The target is GCM10011354_19340, a UPF0102 family protein from Nitriliruptoria, and the sequence used here may be just one domain of it. The site lies where strands run alongside the end of a helix, offering a mix of hydrophobic side chains, charged groups and exposed backbone.

Target sequence: MDTNGTCTRPLPATALAGGTRALGRLGEDLAAQHLQADDRLEIVARNWRLSAGELRGELDLVALDHRTGTVVVCEVKTRRDAQHFGGALQAVGPRKRARLRALTGAFLCEAGLGLPHARIDLVAVDLGRHPVLHHVRDAL

The binder is a 114-residue nanobody, and it starts as: QVQLVESGGGLVQAEGSLRLSCLVSGDTFGTGLMGWYRQAPGKQREFVARIGSGGFIEYADSVRGRFTISKDNSKKTLYLQMGSLQPEDTAVYYCRLLRRGTYWGQGTQVTVSS

Predicted complex (target, then binder):
Amino acid sequence: MDTNGTCTRPLPATALAGGTRALGRLGEDLAAQHLQADDRLEIVARNWRLSAGELRGELDLVALDHRTGTVVVCEVKTRRDAQHFGGALQAVGPRKRARLRALTGAFLCEAGLGLPHARIDLVAVDLGRHPVLHHVRDAL
Amino acid sequence: QVQLVESGGGLVQAEGSLRLSCLVSGDTFGTGLMGWYRQAPGKQREFVARIGSGGFIEYADSVRGRFTISKDNSKKTLYLQMGSLQPEDTAVYYCRLLRRGTYWGQGTQVTVSS
Repeated sequence: MDTNGTCTRPLPATALAGGTRALGRLGEDLAAQHLQADDRLEIVARNWRLSAGELRGELDLVALDHRTGTVVVCEVKTRRDAQHFGGALQAVGPRKRARLRALTGAFLCEAGLGLPHARIDLVAVDLGRHPVLHHVRDAL
Repeated sequence: QVQLVESGGGLVQAEGSLRLSCLVSGDTFGTGLMGWYRQAPGKQREFVARIGSGGFIEYADSVRGRFTISKDNSKKTLYLQMGSLQPEDTAVYYCRLLRRGTYWGQGTQVTVSS
């Protein structure tokens, strides 16, 4: 991570040759590989879903930072066209941000984690001409 | 103090089945995120399956359709039903509980012969 909490990672050209995977699935797989490259992080859930009741939705990736005990929820945005990471951040509006926070709370409750530190990151996967991944800590 | 004890491992032929058990003793069972991980010789420990208290279930792609995770709250036991076993499933299998901390069992060996 650089000093502003943003990491930019070039992706290999083979990332575009993902075969039959849907774009969103490919982006989530790449984000998961990125998180797993950090020895402190362990992915503890993917596509965790709450499908009944008033609160509904899905958390794309949930990781645990073993050094701090922080639960890290990663919202993944995948695009084929090149865009600035600022555009991806702005594309997650206030209602979506509020929903992600509520879902994070529901996840913590289900996992029995009480009131640990939690944050929501954005991972923007740009699969255009120059494939790149942007990881913005505590963006949401 | 939470302790996790795995059992049910052993030697089995390819295409065979095994059922692993993980008995949870100590403070609580039924809350938290429980799962199975495995470690083959010379490799890092890898995720196999997990189950949440609210019924959320996730499998690694390599075992989806062949393995089934479940739990029995009255017996304080987590299960992994392993079917269609292949030699690449050979590993030490570990039970894990994530609840106000992370807890691991000591592991049970599964060996799949061809």

All structures and binding outcomes here are computed predictions, not measurements. Residues are numbered sequentially along each chain, not by an antibody scheme. Every mutation is in the nanobody, and each mutant is built from, and compared with, the best design so far.

What happens with Arg50Glu + Gly55Asp + Phe56Leu, all in CDR2? Arg50 hydrogen-bonds to the backbone of the target's Ile43 and Val44, Gly55 has no steady partner, and Phe56 rests on the target's Ala45 and Trp48. The mutant scores below the starting design and has no reliable pose. Losing the arginine's bonds or the aromatic ring could be responsible, as could the added negative charge.

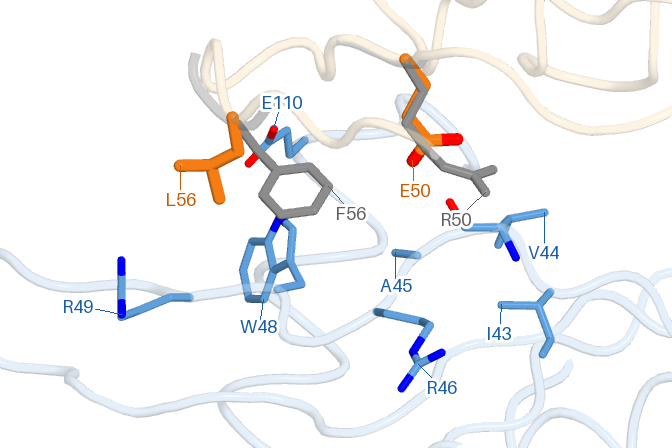
Phe56Leu and Arg50Glu laid onto the earlier pose near target Val44, Ala45 and Trp48, with old side chains gray, new ones orange and target residues blue. The close-ups each come from a single predicted structure, whose polar contacts are dashed; a bond that most other predictions lack is treated as absent in the text.

How about Ser53Arg? This CDR2 serine hydrogen-bonds to the backbone of the target's Glu110, at the helix end. The mutant scores far above the start and becomes the best design so far. Arg53 bonds to the backbone of the target's Cys109, lies against Gly112, and pairs its own backbone with Glu110 and Ala111. The nanobody's Leu33 also gains a backbone bond to Ala111. Helix ends expose carbonyl oxygens, which probably suit a long, positive hydrogen-bond donor.

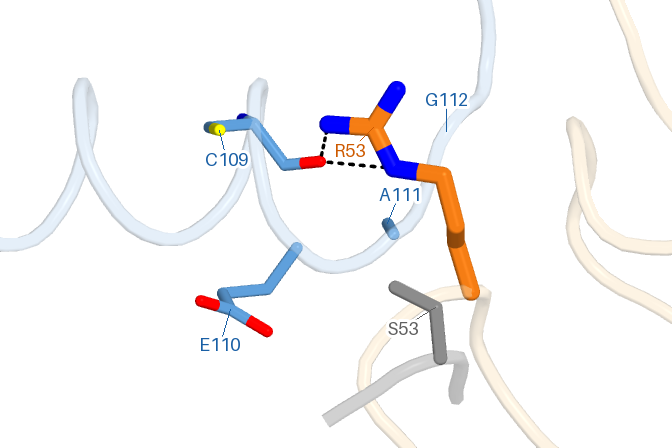
Ser53Arg beside target Cys109, Glu110, Ala111 and Gly112.

Next, what does Phe56Asn + Glu58Asn + Arg100His do? Phe56 sits on the target's Ala45 and Trp48, while Glu58 touches Ala45 and bonds to the backbone of Arg46. In CDR3, Arg100 makes a backbone bond with the target's Leu113 and touches Gly114.

This mutant scores above the best design so far and takes its place, in a shifted pose. Both asparagines bond to the backbone of the target's Arg49, Asn56 also meets Leu50 and Glu110, and His100 only grazes the surface. The nanobody's Leu33 gives up the target's Leu113 and its backbone bond to Ala111, settling against Phe107 and Ala111. Short amides are well suited to exposed backbone, though no single mutation can take the credit.

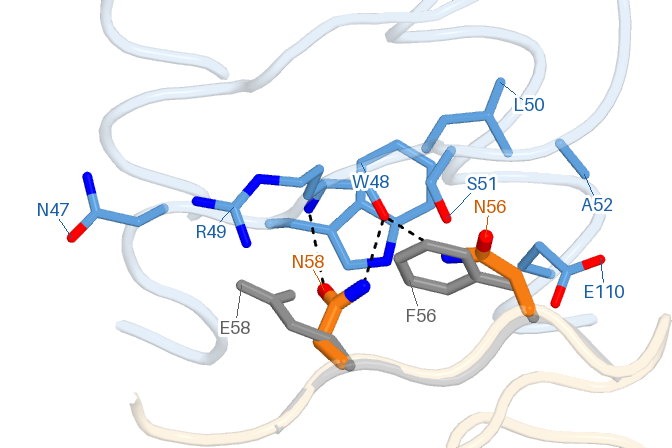
Phe56Asn and Glu58Asn near target Trp48, Arg49, Leu50 and Glu110, with the old binder laid onto the new pose.

What comes of Arg50Ala? In the shifted pose, Arg50 leans on the target's Trp48. The mutant scores below the best design so far. Alanine finds no steady partner, and contacts rearrange elsewhere: the nanobody's Tyr37 gains a bond to the target's Val44, but Arg96 and Thr102 lose theirs to Val44 and Glu42. Those indirect changes may matter as much as the missing tryptophan contact.

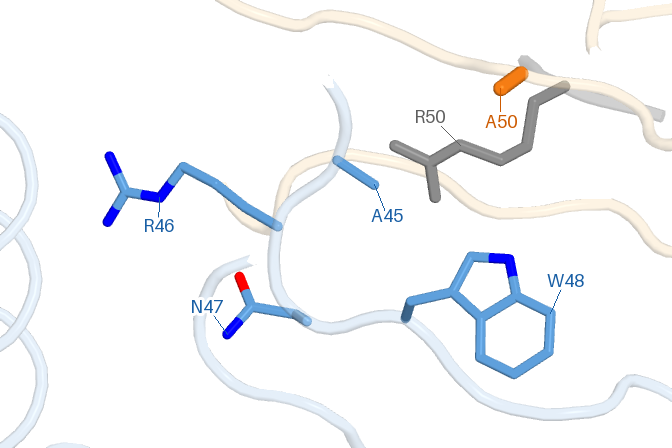
Arg50Ala near target Ala45, Arg46, Asn47 and Trp48.

And His100Ser? The histidine only brushes the target's Leu64, Leu113 and Gly114. With serine there, the design scores below the best so far. Ser100 still skims both leucines, while the nanobody's Asn56 gains a bond to the target's Ser51 and Asn58 stops resting against Arg49. These small changes offer no clear explanation.

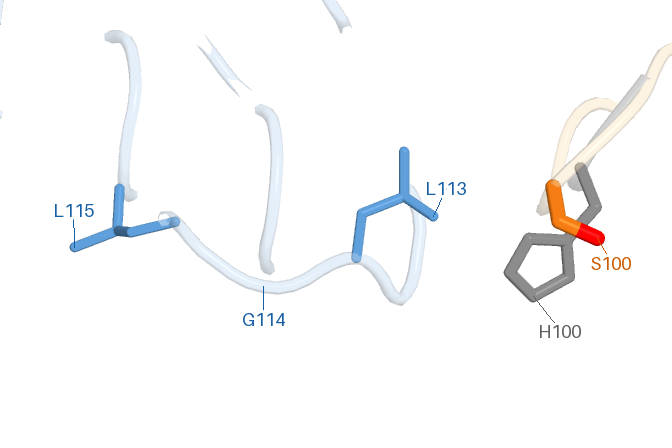
His100Ser next to target Leu113, Gly114 and Leu115.

Where does Leu98Thr lead? Leu98, in CDR3, presses against the target's Val44. The score falls far below that of the best design so far, and no dependable pose emerges. Threonine is shorter and partly polar, so it probably cannot cover this hydrophobic patch as leucine does.

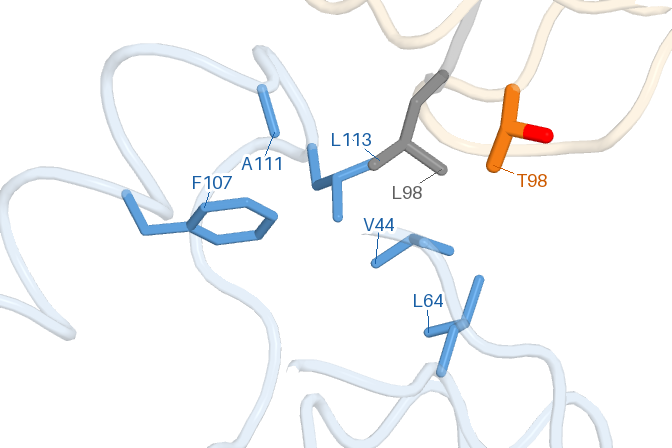
Leu98Thr among target Val44, Leu64, Phe107 and Leu113.

What about Arg50Ser + Thr102Val? Arg50 contacts the target's Trp48, and Thr102 in CDR3 both touches and hydrogen-bonds to the target's Glu42. The pair scores above the best design so far, and both mutations are carried forward. Ser50 has no steady partner, Val102 stays against Glu42 without the bond, and the nanobody's Leu98 now also reaches the target's Phe107. Better hydrophobic packing may explain the gain, but neither mutation is tested alone. Arg50 is evidently not indispensable.

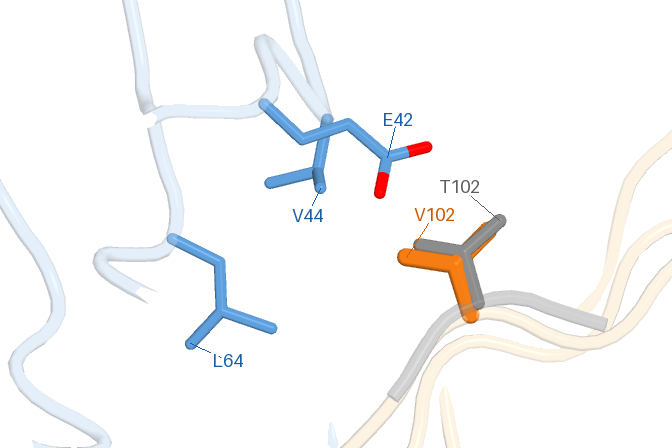
Thr102Val beside target Glu42, Val44 and Leu64.

How does Gly32Ser + Leu33Arg + Arg53Glu fare? In CDR1, Gly32 skims the target's helix end and Leu33 nestles against Phe107 and Ala111. Arg53 lies along the target's Glu110, backbone bonded to backbone. The mutant scores far below the best design so far and cannot be placed with confidence. It puts a charge at a hydrophobic contact and an acid beside Glu110, and either could be enough.

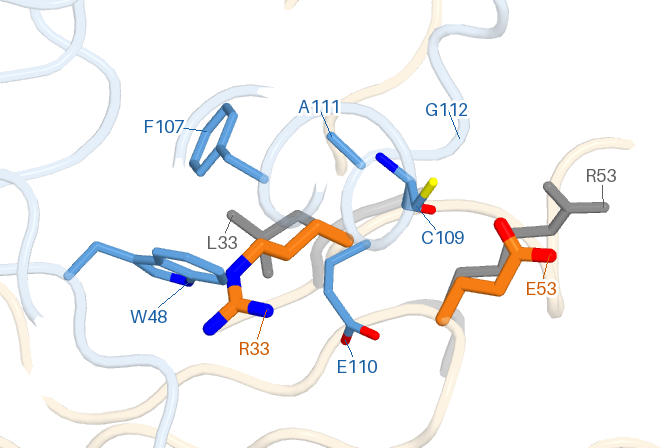
Leu33Arg and Arg53Glu laid onto the earlier pose near target Phe107, Glu110 and Ala111.

What does Asn56Arg bring? Asn56 bonds to the backbone of the target's Arg49, touches Leu50 and Glu110, and bonds to Glu110 through its own backbone. The result is a score far below the best design so far, with no trustworthy pose. Despite the acidic neighbor, arginine is probably too long to take over the amide's role, and it brings positive charge toward Arg49.

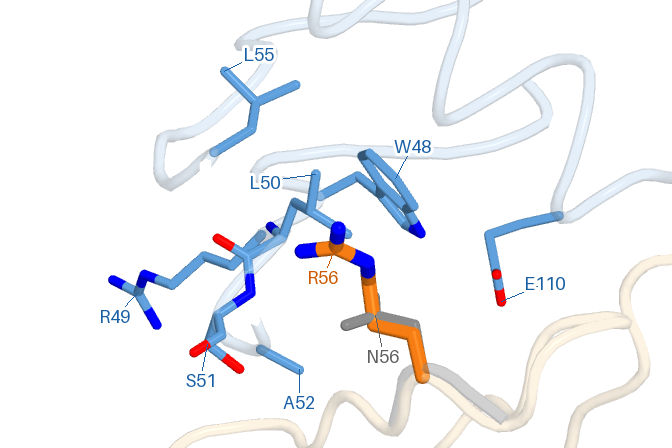
Asn56Arg laid onto the earlier pose near target Arg49, Leu50 and Glu110.

And Asn56Thr, replacing the same link between the target's Arg49, Leu50 and Glu110? This scores below the best design so far. Thr56 keeps the Leu50 and Glu110 contacts and adds a side-chain bond to Glu110, but the bond to Arg49's backbone is gone. That bond appears to be worth more than its replacement.

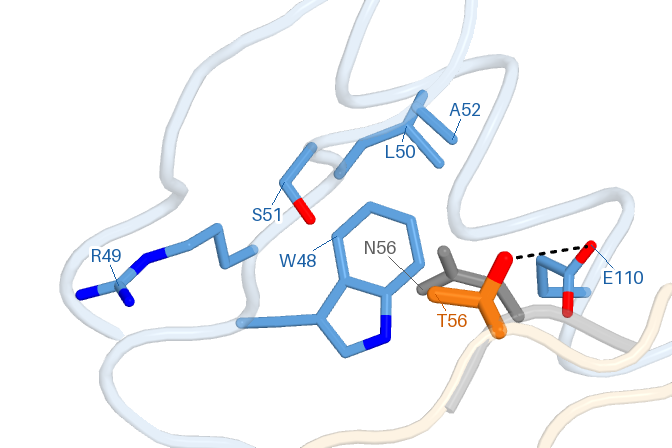
Asn56Thr beside target Arg49, Leu50 and Glu110.

What follows from Leu33Asn? Leu33 covers the target's Phe107 and Ala111. This mutant scores far below the best design so far and yields no convincing pose. Asparagine is close to leucine in size, which suggests that the position needs hydrophobic character.

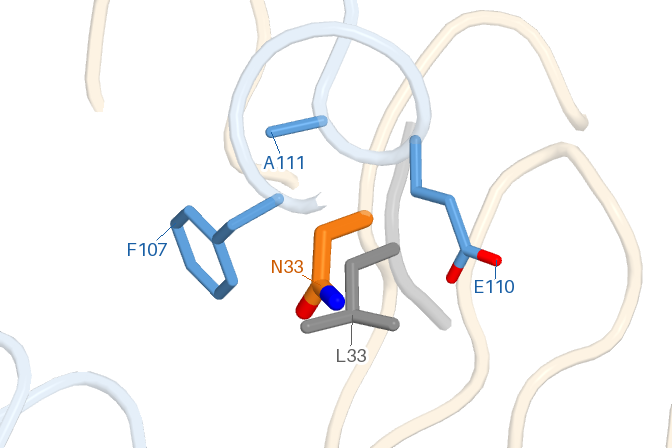
Leu33Asn near target Phe107, Glu110 and Ala111.

How does Leu33Arg + Asn58Asp + Leu98Trp turn out? Leu33 sits on the target's Phe107 and Ala111, and Leu98 on Val44 and Phe107. Asn58 lies against the target's Trp48 and Arg49 and bonds to the latter's backbone. The combination lands far below the best design so far, without a reliable pose. Arginine adds charge to the hydrophobic patch, tryptophan may overfill it, and aspartate lacks the amide's hydrogen-bond donor. Their effects cannot be separated.

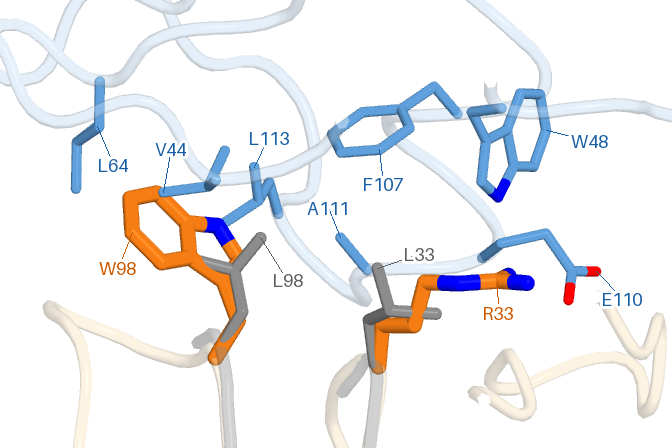
Leu98Trp and Leu33Arg laid onto the earlier pose near target Val44, Phe107 and Ala111.

What happens when two glycines gain side chains, in Gly32Asn + Gly101His? Gly32 lightly brushes the target's Glu110, Ala111 and Gly112, and Gly101 in CDR3 grazes Leu64. The mutant scores far below the best design so far. Yet Asn32 bonds to the backbone of the target's Ala111 and Gly112, Leu33 regains its backbone bond to Ala111, and His101 skims Leu64 and His66. The contacts do not explain the drop; one or both loops may need glycine's flexibility.

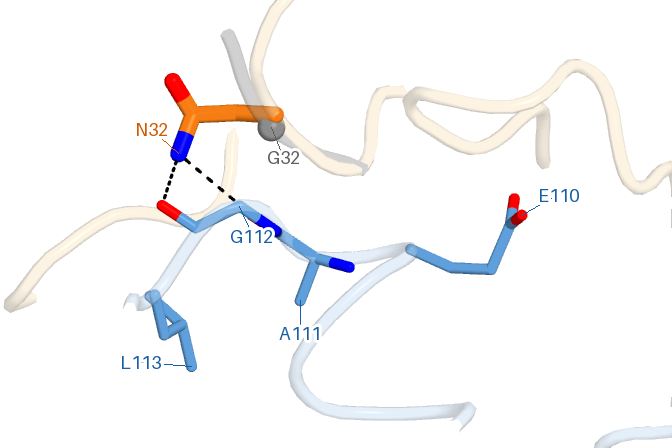
Gly32Asn beside target Glu110, Ala111, Gly112 and Leu113.

What about Thr31Asn? This CDR1 threonine makes only glancing contact with the target's Ala111 and Gly112. The mutant scores about level with the best design so far, which stays in place. Asn31 is just as loosely engaged, so the position probably contributes little.

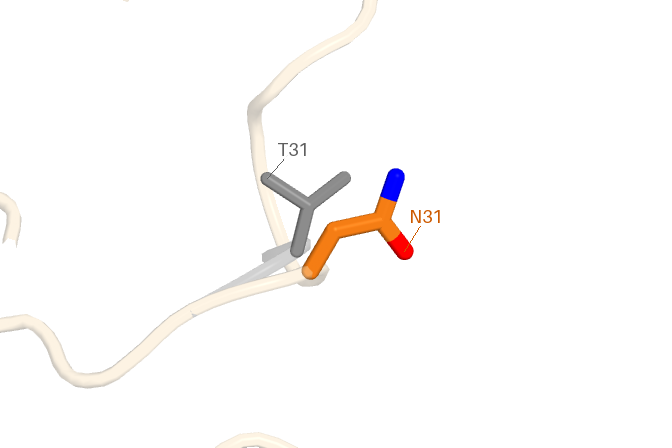
Thr31Asn, with no target residue close enough to be drawn.

Where does Leu33Phe + Asn58Lys land? Leu33 rests on the target's Phe107 and Ala111, while Asn58 meets Trp48 and Arg49. The score is far below that of the best design so far, and the pose is uncertain. Phenylalanine is hydrophobic but may be too bulky, and lysine brings a like charge toward Arg49. Either could be the cause.

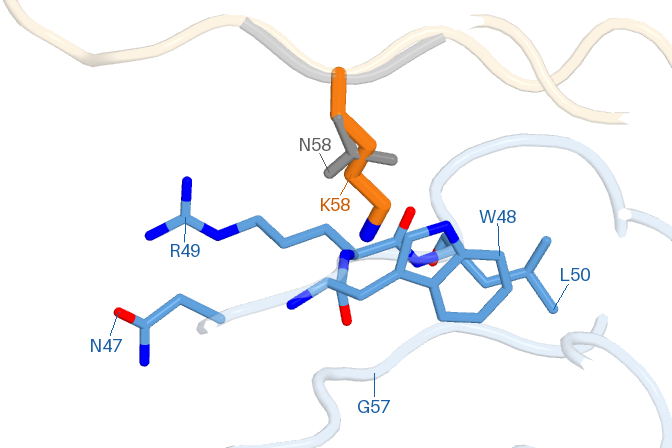
Asn58Lys laid onto the earlier pose near target Asn47, Trp48 and Arg49.

What does Asn58Glu do, restoring the starting residue? It replaces the amide that lies against the target's Trp48 and bonds to the backbone of Arg49. The mutant scores far below the best design so far and has no dependable pose. Charge alone would favor an acid near Arg49, so length and hydrogen-bond geometry probably matter more. A residue that fitted the original pose need not fit the shifted one.

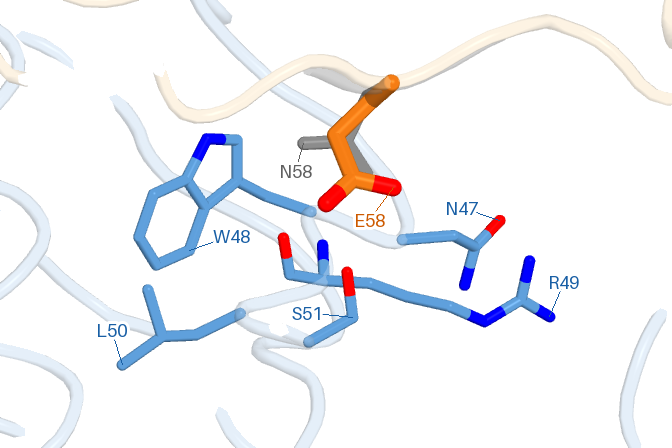
Asn58Glu laid onto the earlier pose near target Trp48, Arg49 and Leu50.

And Asn58Asp + Arg99Phe + Val102Tyr? Asn58 holds the target's Trp48 and Arg49, Arg99 in CDR3 grazes Ala111 and Leu113, and Val102 touches Glu42. This mutant scores far below the best design so far, with no credible placement. The loss fits the other replacements of Asn58, although the new aromatic rings could also crowd CDR3.

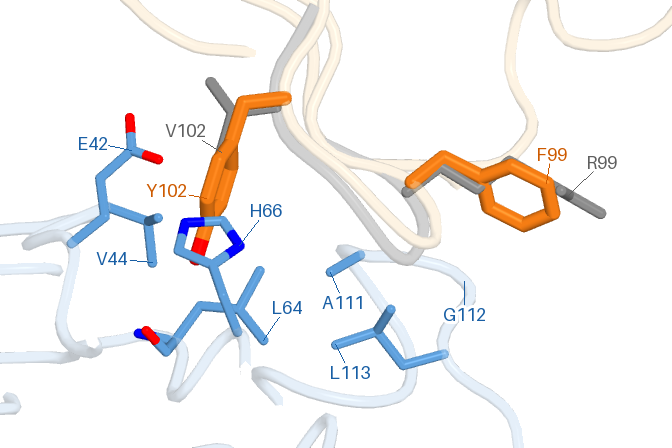
Val102Tyr and Arg99Phe laid onto the earlier pose near target Glu42, Leu64, Ala111 and Leu113.

What comes of Gly54Ala? This CDR2 glycine bonds through its backbone to the target's Glu110. The score is essentially unchanged, and the best design so far is kept. Ala54 preserves the bond, and neighboring Arg53 gains a backbone bond to Glu110. Since the contact uses backbone, an added methyl group probably makes little difference.

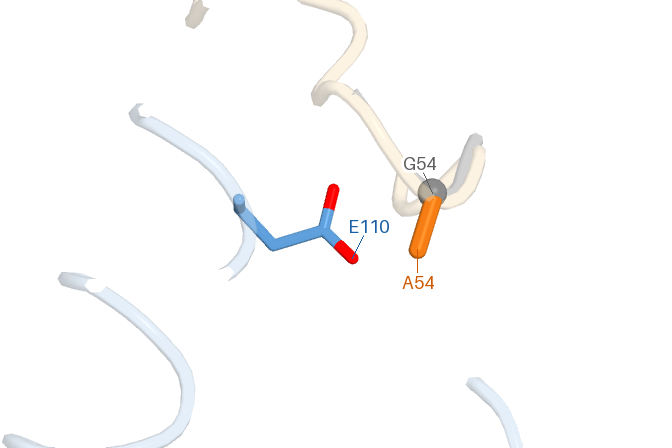
Gly54Ala beside target Glu110.

The best design overall carries Arg50Ser + Ser53Arg + Phe56Asn + Glu58Asn + Arg100His + Thr102Val. It scores far above the start, and its predicted interface is confident.

Its sequence is: QVQLVESGGGLVQAEGSLRLSCLVSGDTFGTGLMGWYRQAPGKQREFVASIGRGGNINYADSVRGRFTISKDNSKKTLYLQMGSLQPEDTAVYYCRLLRHGVYWGQGTQVTVSS

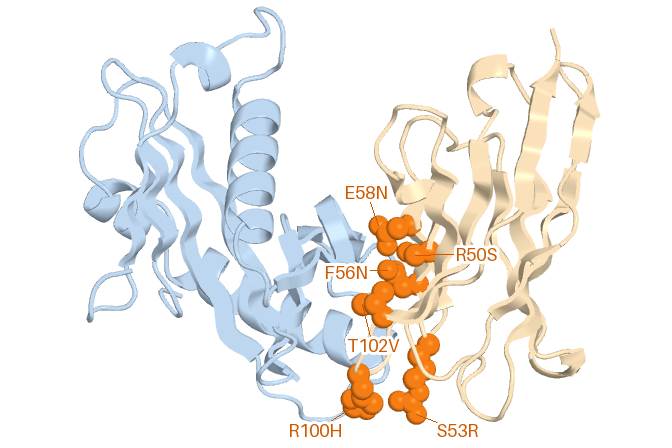
The whole final complex, with the target pale blue, the binder pale orange and side chains that differ from the start as orange spheres.

So what does this target want? The predictions favor medium-sized hydrophobic side chains over its Val44, Phe107 and Ala111, supplied by the nanobody's Leu33 and Leu98. At the helix end they favor arginine at nanobody position 53, with the backbone of positions 53, 54 and 56 bonding to the target's Glu110. Along the target's Trp48, Arg49 and Leu50, they favor short, neutral amides, with Asn56 and Asn58 bonding to the backbone of Arg49. Around the edge, the nanobody's Arg96 meets the target's Val44, His100 meets Leu113, and Val102 meets Glu42.

The predictions argue against polar replacements for the nanobody's two leucines, against arginine or threonine at position 56, and against glutamate at 58. Alanine at 50 and serine at 100 also cost something. Bulky rings at 33 or 98, other charges at 58, and replacements for Gly32 or Gly101 look risky, though they appear only in combinations. Positions 31 and 54 tolerate the modest changes tried. Throughout, the predictions favor side chains that fit the local surface and its backbone over those that merely add a hydrogen bond or an opposite charge.